The target is the C-terminal domain of a TonB-type protein from Pseudomonadota. The site of interest combines a stretch of beta strand bearing exposed tyrosines with the neighbouring loops, and the binder is a nanobody.

Target sequence: MNNPAPDYPRLSKRLREEGVVVLELVVHKDGSVSQVEVQRSSGYPRLDKAALAAVRNWRYVPATRNGEAIDYRYRQPIEFSLTRAQQ

Starting nanobody sequence: QVQLQESGGGLVQAGGSLRLSCAASGTISDLYIMGWYRQAPGKQREWVAGILSDGVTFYADFVKGRFTISRDNAKNTVFLQMNSLKPEDTAVYYCNRSLQPGGGGSGPWGKGTQVTVSS

Modelled complex:
């Protein structure tokens, strides 16, 4: 699935800011997302903003309960790490 | 660190059923989705189904109601009940965890459990 990772902000790379943002969002029955908010900050507003910008356009597999598609709140962690091979 | 072990595979005729099990050792954060994946010879591994700790489930489109994922939190075990099996379901099935529905597993991958469906 093509949910691209957030762009790592250039200034954050230079300042070596890292962390995990946990976003809370609603996954709709059609796989679209809404109500994307920061539930737990990375500690760096620039990283938090990058995560929000990326996830608002993501698509998800719809959630089900008892065989029926539902809207569901989901907590999406987004990691920004300079020590991983993928950036 | 968490270790996952798959079991329950086997040989069945088309239309048959199997129940796969995934035993987890250690604690899995409630941010992770536990999931089943499969890989047929010559194909890329593909996501099959996922379940959150509160029981909300996610399924790939090809499942079409034939498989049911469930979990027993007390036993730290996730199950995949596979019904109405077809020859194209033949694959090695793996369990793993991921941080988004339908996303790739977060390795490391185990040996998996072979499911073979004869026509």
């Amino acid at each position: 699935m093509n949910n691209p990772a957030p762009d790592y902000p250039r200034l954050s790379k230079r300042l070596r800011e890292e962390g995990v943002v946990v976003l809370e969002l609603v996954v709709h029955k059609d796989g679209s997302v809404s109500q994307v908010e920061v539930q737990r900050s990375s500690g760096y507003p620039r990283l938090d903003k990058a995560a929000l910008a990326a996830v608002r356009n993501w698509r998800y597999v719809p959630a089900t309960r008892n065989g029926e598609a539902i809207d569901y709140r989901y907590r999406q962690p987004i990691e920004f790490s300079l020590t991983r091979a993928q950036q | 660190q968490v270790q996952l072990q798959e079991s329950g595979g086997g040989l069945v005729q088309a239309g048959g059923s199997l129940r796969l099990s995934c035993a987890a050792s250690g604690t899995i954060s409630d941010l992770y989705i536990m999931g089943w994946y499969r890989q047929a010879p010559g194909k890329q591994r593909e996501w099959v189904a996922g379940i959150l700790s509160d029981g909300v489930t996610f399924y790939a489109d090809f499942v079409k109601g034939r498989f049911t994922i469930s979990r027993d939190n007390a036993k730290n075990t996730v199950f995949l009940q596979m019904n109405s099996l077809k020859p194209e379901d033949t694959a090695v099935y793996y369990c793993n965890r991921s941080l988004q529905p339908g996303g790739g597993g977060s390795g490391p991958w185990g040996k998996g459990t072979q499911v073979t469906v004869s026509s």

Residues are numbered sequentially along each chain, without an antibody numbering scheme. All structures and binding effects described here come from computer prediction, not from laboratory measurement.

At the start, the binder's CDR2 loop lies against target residues V61 to T64, Y72 and Y74. CDR3 reaches target N3, Y60, Y74 and Q76, while CDR1's I33 rests on target Y74 and framework W47 on target V61. Every substitution is made in the binder and judged against the reference, the best design so far.

## Design 1: positions 52 and 58

Q: What happens when CDR2 receives L52F and F58M?

A: The design is predicted to bind more weakly. In the reference, binder L52 nestles against target Y72 and Y74, and binder F58 covers target V61, P62 and A63. The variant has no reliable placement on the target. Both positions stay hydrophobic, so shape may matter, but the two effects cannot be separated.

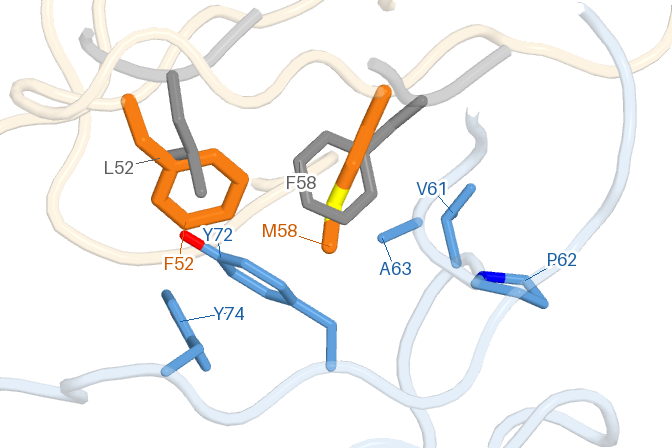
L52F and F58M near target V61, P62, A63, Y72 and Y74, with old side chains gray, new ones orange and target residues blue. These views use one predicted model apiece and draw its polar contacts as dashes; some don't hold up in repeat predictions, and the text doesn't count them.

## Design 2: positions 57 and 101

Q: How do T57F in CDR2 and P101I in CDR3 fare together?

A: They are expected to reduce affinity. Binder T57 hydrogen-bonds to target T64, and binder P101 sits against target Y60 and Y74. The model cannot settle the variant into a pose. Losing either the threonine hydroxyl or the proline's rigidity could contribute.

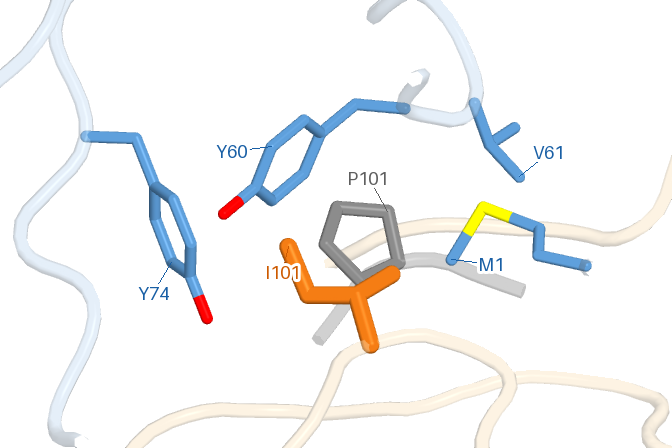
P101I with target Y60, V61 and Y74.

## Design 3: position 57

Q: What does T57V do alone?

A: It is predicted to be harmless, and the reference stays. Valine resembles threonine in shape but lacks its hydroxyl. The backbone-to-backbone hydrogen bond with target T64 survives, while the other bonds to T64 disappear, as does binder L52's contact with target Y72. The main chain seems to do the essential work here.

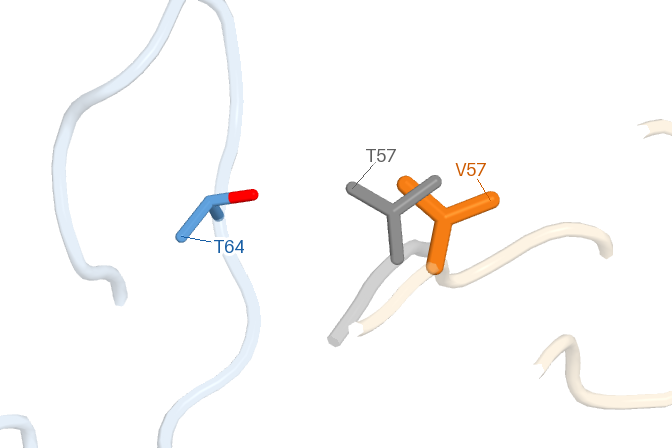
T57V with target T64.

## Design 4: positions 54 and 101

Q: What follows from D54W in CDR2 with P101A in CDR3?

A: By the model, this design is much less likely to bind. A bulky ring replaces binder D54, which hydrogen-bonds to target Y72, and alanine offers less surface to target Y60 and Y74 than proline does. No dependable pose emerges, and either substitution could be responsible.

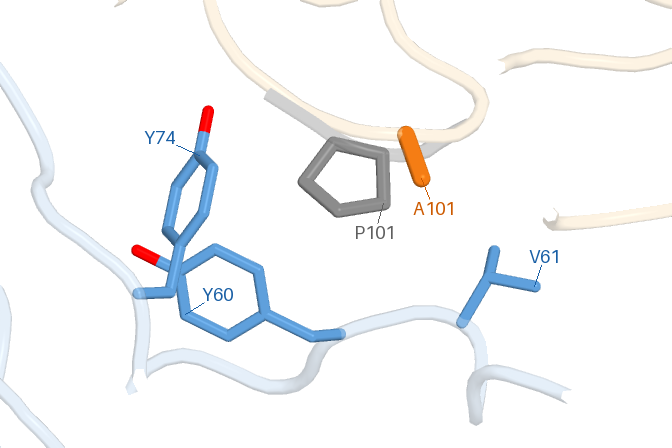
P101A with target Y60, V61 and Y74.

## Design 5: position 31

Q: Does L31K in CDR1 make a difference?

A: Predicted affinity is essentially unchanged. Neither leucine nor lysine holds a lasting contact with the target, which may explain why the added charge matters little in this reference.

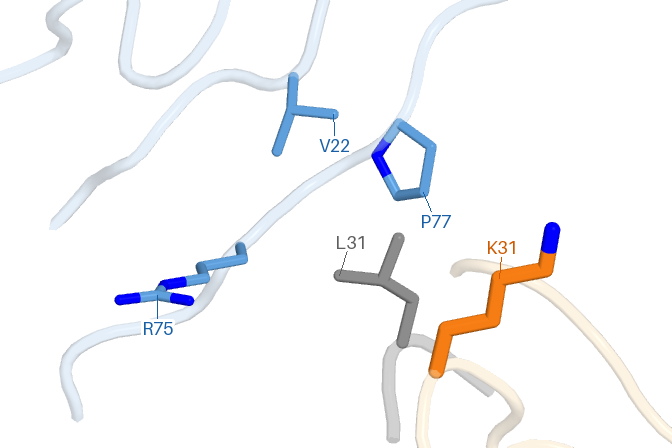
L31K with target V22, R75 and P77.

## Design 6: position 56

Q: What is the effect of V56T in CDR2?

A: It is predicted to be harmful. Binder V56 leans on the ring of target Y72, whereas the threonine variant cannot be placed with confidence. The two side chains are similar in size, so the likely problem is a polar hydroxyl where a methyl group suits the aromatic surface.

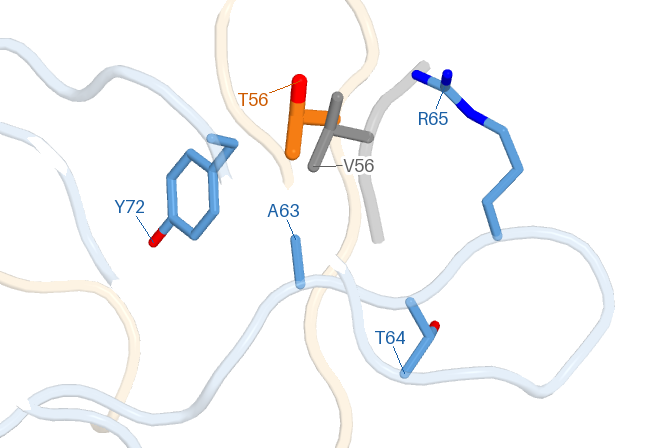
V56T with target A63, T64, R65 and Y72.

## Design 7: positions 56 and 59

Q: How does CDR2 respond to V56D with Y59L?

A: The pair is expected to reduce affinity sharply. Binder Y59 only grazes target V61 and T64, while V56 makes the nonpolar contact with target Y72. The variant's pose is uncertain. A charge at 56 plausibly fits even less well than a hydroxyl, although Y59L may add to the loss.

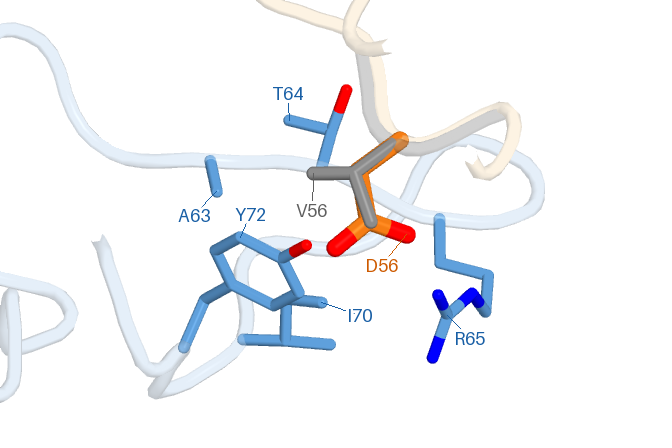
V56D laid onto the earlier design's pose, with target A63, T64, R65, I70 and Y72.

## Design 8: position 58

Q: What comes of F58V in CDR2?

A: The design is about as likely to bind, by the model, so the reference is kept. Valine retains target A63 and meets Y72 but gives up V61 and P62, and binder T57 loses most of its bonding to target T64. Meanwhile, binder L31 reaches target V22 and P77, and binder S53 hydrogen-bonds to target R75. These gains may offset the losses.

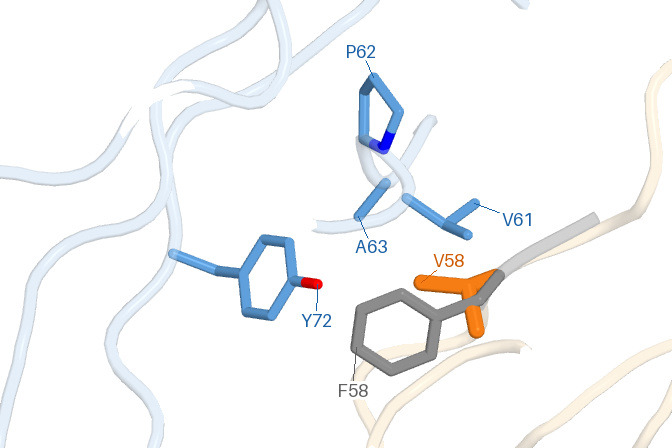
F58V with target V61, P62, A63 and Y72.

## Design 9: positions 33 and 52

Q: What happens with I33F in CDR1 and L52F in CDR2?

A: Binding is predicted to be much weaker. Both original side chains touch target Y74, and L52 also touches target Y72. The model finds no convincing arrangement for the variant. Two added rings may crowd the tyrosines, though neither is tested alone.

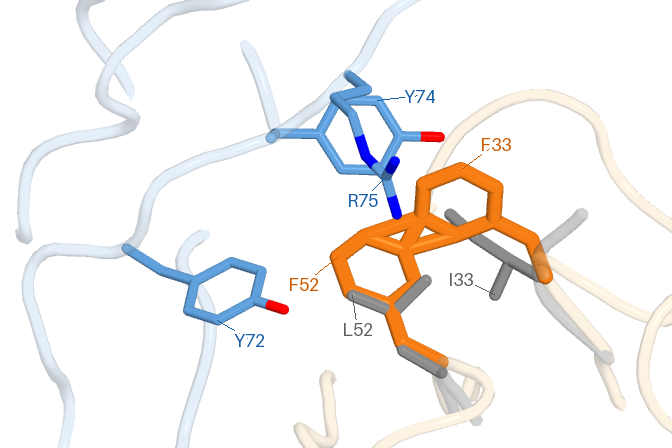
I33F and L52F laid onto the earlier design's pose, with target Y72, Y74 and R75.

## Design 10: positions 31 and 57

Q: How does L31Y combine with T57Q?

A: Together they are predicted to be harmless, and neither is carried forward. Binder Y31, like leucine, stays without a stable partner. Binder Q57 keeps only the backbone-to-backbone bond to target T64, again suggesting that the threonine side chain is dispensable.

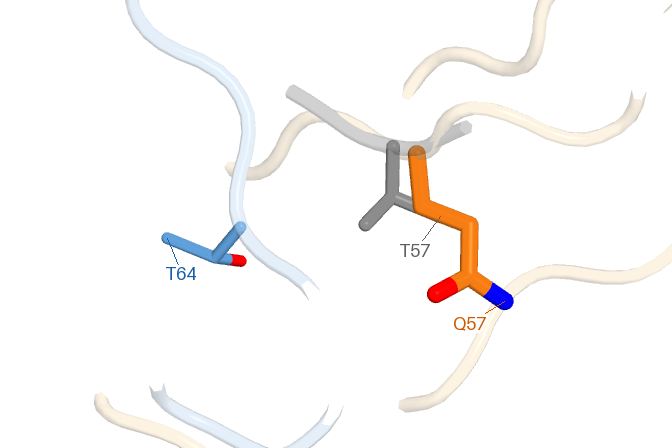
T57Q with target T64.

## Design 11: position 54

Q: What does D54H do alone?

A: It makes the design less likely to bind, by the model. Aspartate accepts a hydrogen bond from target Y72, and with histidine the pose becomes unreliable. Histidine can also hydrogen-bond, so the smaller size or negative charge of aspartate probably matters.

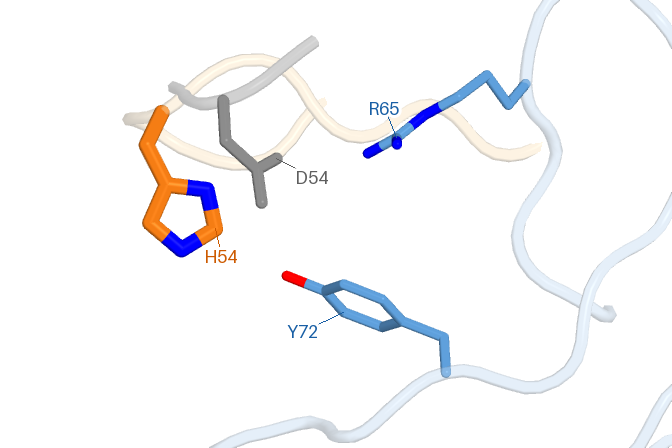
D54H with target R65 and Y72.

## Design 12: position 99

Q: What is the result of L99G in CDR3?

A: It is expected to enhance affinity greatly, and this design becomes the reference. Binder L99 hydrogen-bonds through its backbone to target Y74 and Q76. Glycine keeps only the Q76 bond, while binder L31 gains contact with target V22. These contacts hardly explain so large a gain, but removing the leucine side chain may let the loops settle more comfortably.

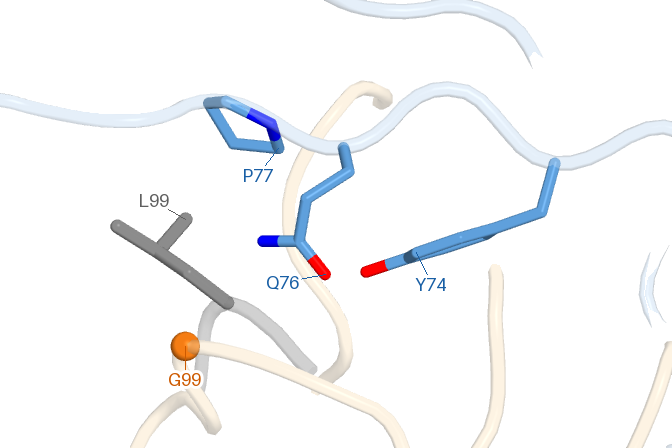
L99G with target Y74, Q76 and P77.

## Design 13: positions 32 and 99

Q: How do Y32N in CDR1 and G99P in CDR3 perform?

A: The combination is predicted to be very harmful. Binder Y32 rests on target P77 in the reference, but asparagine does not, and binder L31 loses target V22. Binder P99 makes backbone bonds to target Y74 and Q76. The loss of CDR1 contacts is a possible cause, though the pair leaves this unresolved.

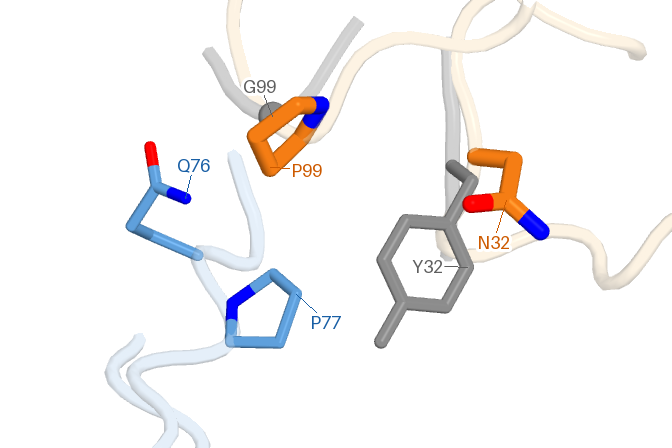
Y32N and G99P with target Q76 and P77.

## Design 14: position 58

Q: What follows from F58G?

A: The design is predicted to bind far more weakly. Glycine removes the ring covering target V61, P62 and A63, and no trustworthy pose remains. Valine was tolerated in the earlier reference, so this position seems to need some hydrophobic bulk, though not necessarily a ring.

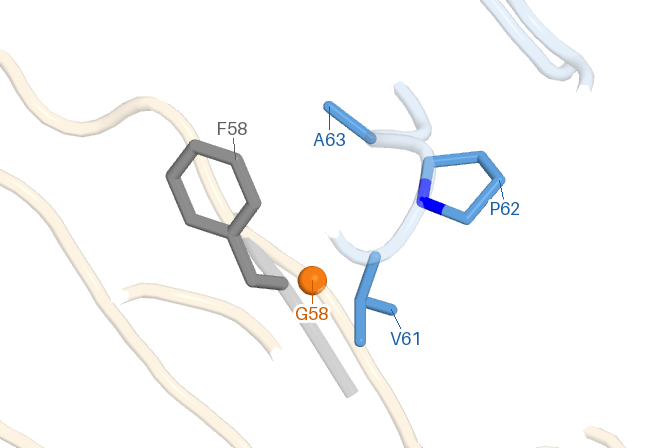
F58G with target V61, P62 and A63.

## Design 15: positions 33 and 58

Q: What is the effect of I33V with F58M?

A: A large drop in affinity is expected. Binder V33 still touches target Y74, and M58 keeps target V61 and A63 while trading P62 for Y72. Binder Q100 gains target Y60, but D54 loses its hydrogen bond to target Y72 and T57 loses part of its bonding to target T64. The pair may unsettle CDR2's polar contacts.

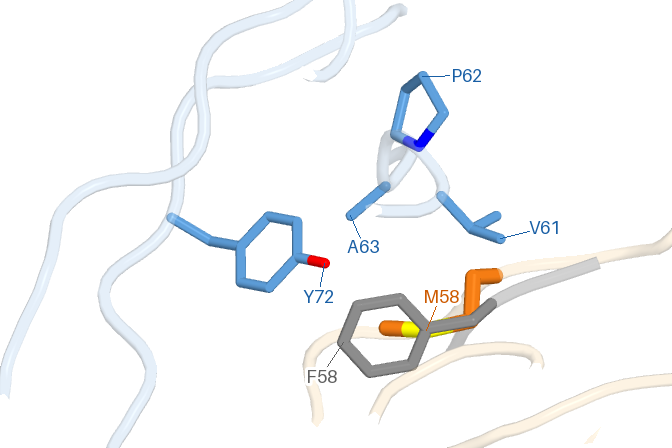
F58M with target V61, P62, A63 and Y72.

## Design 16: position 31

Q: How does L31F fare?

A: By the model, the design is far less likely to bind. Binder L31 now lies against target V22 and R75. Phenylalanine keeps both contacts, but binder Y32 loses target P77, perhaps because the ring displaces its neighbour. Lysine and tyrosine were tolerated when position 31 had no lasting contact, so its requirements appear to depend on the reference.

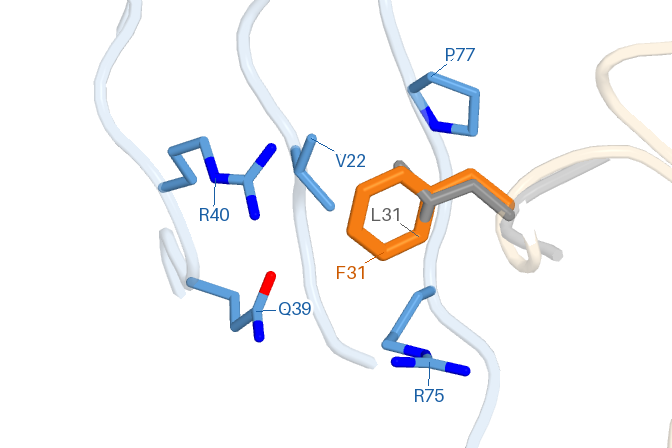
L31F with target V22, R75 and P77.

## Design 17: positions 99 and 104

Q: What happens when CDR3 receives G99P and G104S?

A: The design is predicted to bind more tightly and becomes the reference. Binder P99 keeps the backbone bond to target Q76, adds one to Y74 and rests on P77. Binder F58 gains target Y74, while binder Y32 and I33 lose target P77 and Y74, respectively. Position 104 stays out of steady contact.

Proline may stiffen the loop in a useful shape, but S104 could also act indirectly. G99P appeared in design 13 too, so its companion substitution evidently matters.

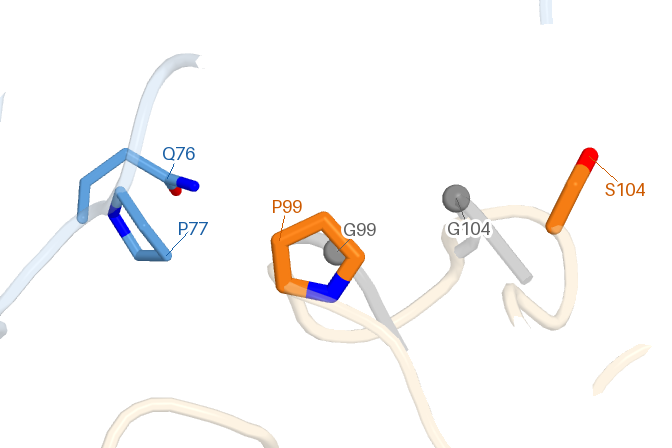
G99P and G104S with target Q76 and P77.

## Design 18: positions 54 and 58

Q: What comes of D54S with F58P?

A: They are expected to reduce affinity severely. In this reference, binder D54 forms a salt bridge and a backbone hydrogen bond with target R65, besides engaging Y72. Binder F58 spans target V61, P62, A63 and Y74. The variant has no well-defined pose. Serine removes the charge and proline may distort the backbone, so either could contribute.

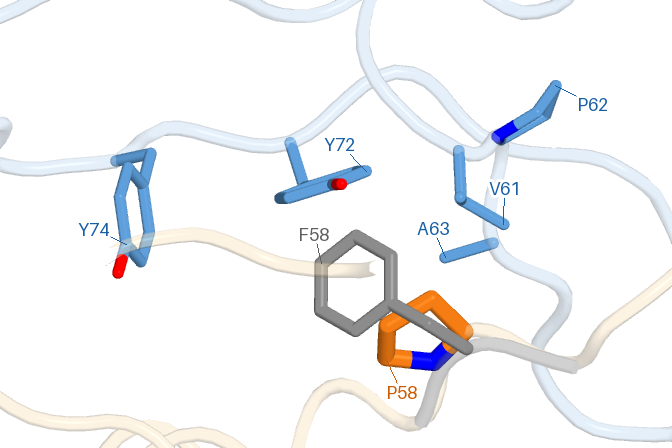
F58P with target V61, P62, A63, Y72 and Y74.

## Design 19: position 52

Q: Does L52I change the prediction?

A: Yes, it is predicted to be harmful. Isoleucine touches target Y72 and Y74 just as leucine does, and binder I33 regains target Y74. The contacts do not account for the decline, though branching nearer the backbone may fit less well.

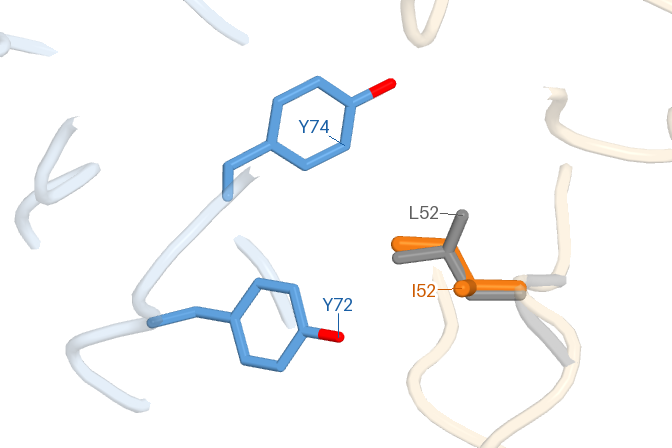
L52I with target Y72 and Y74.

## The resulting design

Design 17 is the best overall. It differs from the start by L99P, reached through glycine, and G104S. It is predicted to bind much more tightly than the starting nanobody, and its interface is modelled with confidence.

Final nanobody sequence: QVQLQESGGGLVQAGGSLRLSCAASGTISDLYIMGWYRQAPGKQREWVAGILSDGVTFYADFVKGRFTISRDNAKNTVFLQMNSLKPEDTAVYYCNRSPQPGGSGSGPWGKGTQVTVSS

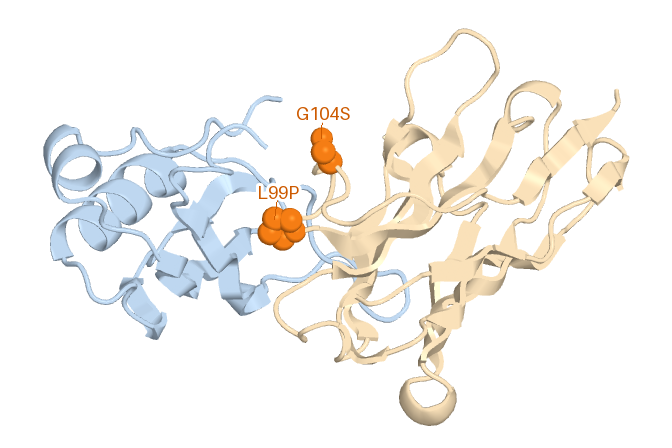
The final complex, with the target pale blue, the binder pale orange and side chains that differ from the start as orange spheres.

## What this target wants

The predictions favor a CDR2 fitted closely around target Y72, Y74 and the V61 to R65 loop. That means leucine at binder position 52, nonpolar valine at 56 and a hydrophobic side chain at 58, where phenylalanine is retained. Aspartate at 54 suits target R65 and Y72. Position 57 tolerates valine or glutamine, with its backbone still bonded to target T64.

In CDR3, the predictions favor glycine over leucine at 99, and proline further when accompanied by S104 with Y32 retained. The backbone at 99 bonds to target Q76, and P101, never changed alone, rests on target Y60 and Y74. Around the edges, binder L31 meets target V22, R75 and P77, D30 forms a salt bridge with target R75, Q100 engages target N3 and W58, and W47 touches target V61.

The predictions argue against isoleucine at 52, histidine at 54, a polar side chain at 56, glycine at 58, and phenylalanine at 31 once that position meets the target. Added aromatic bulk beside the target's tyrosines also looks unfavorable, though that evidence comes mostly from paired substitutions.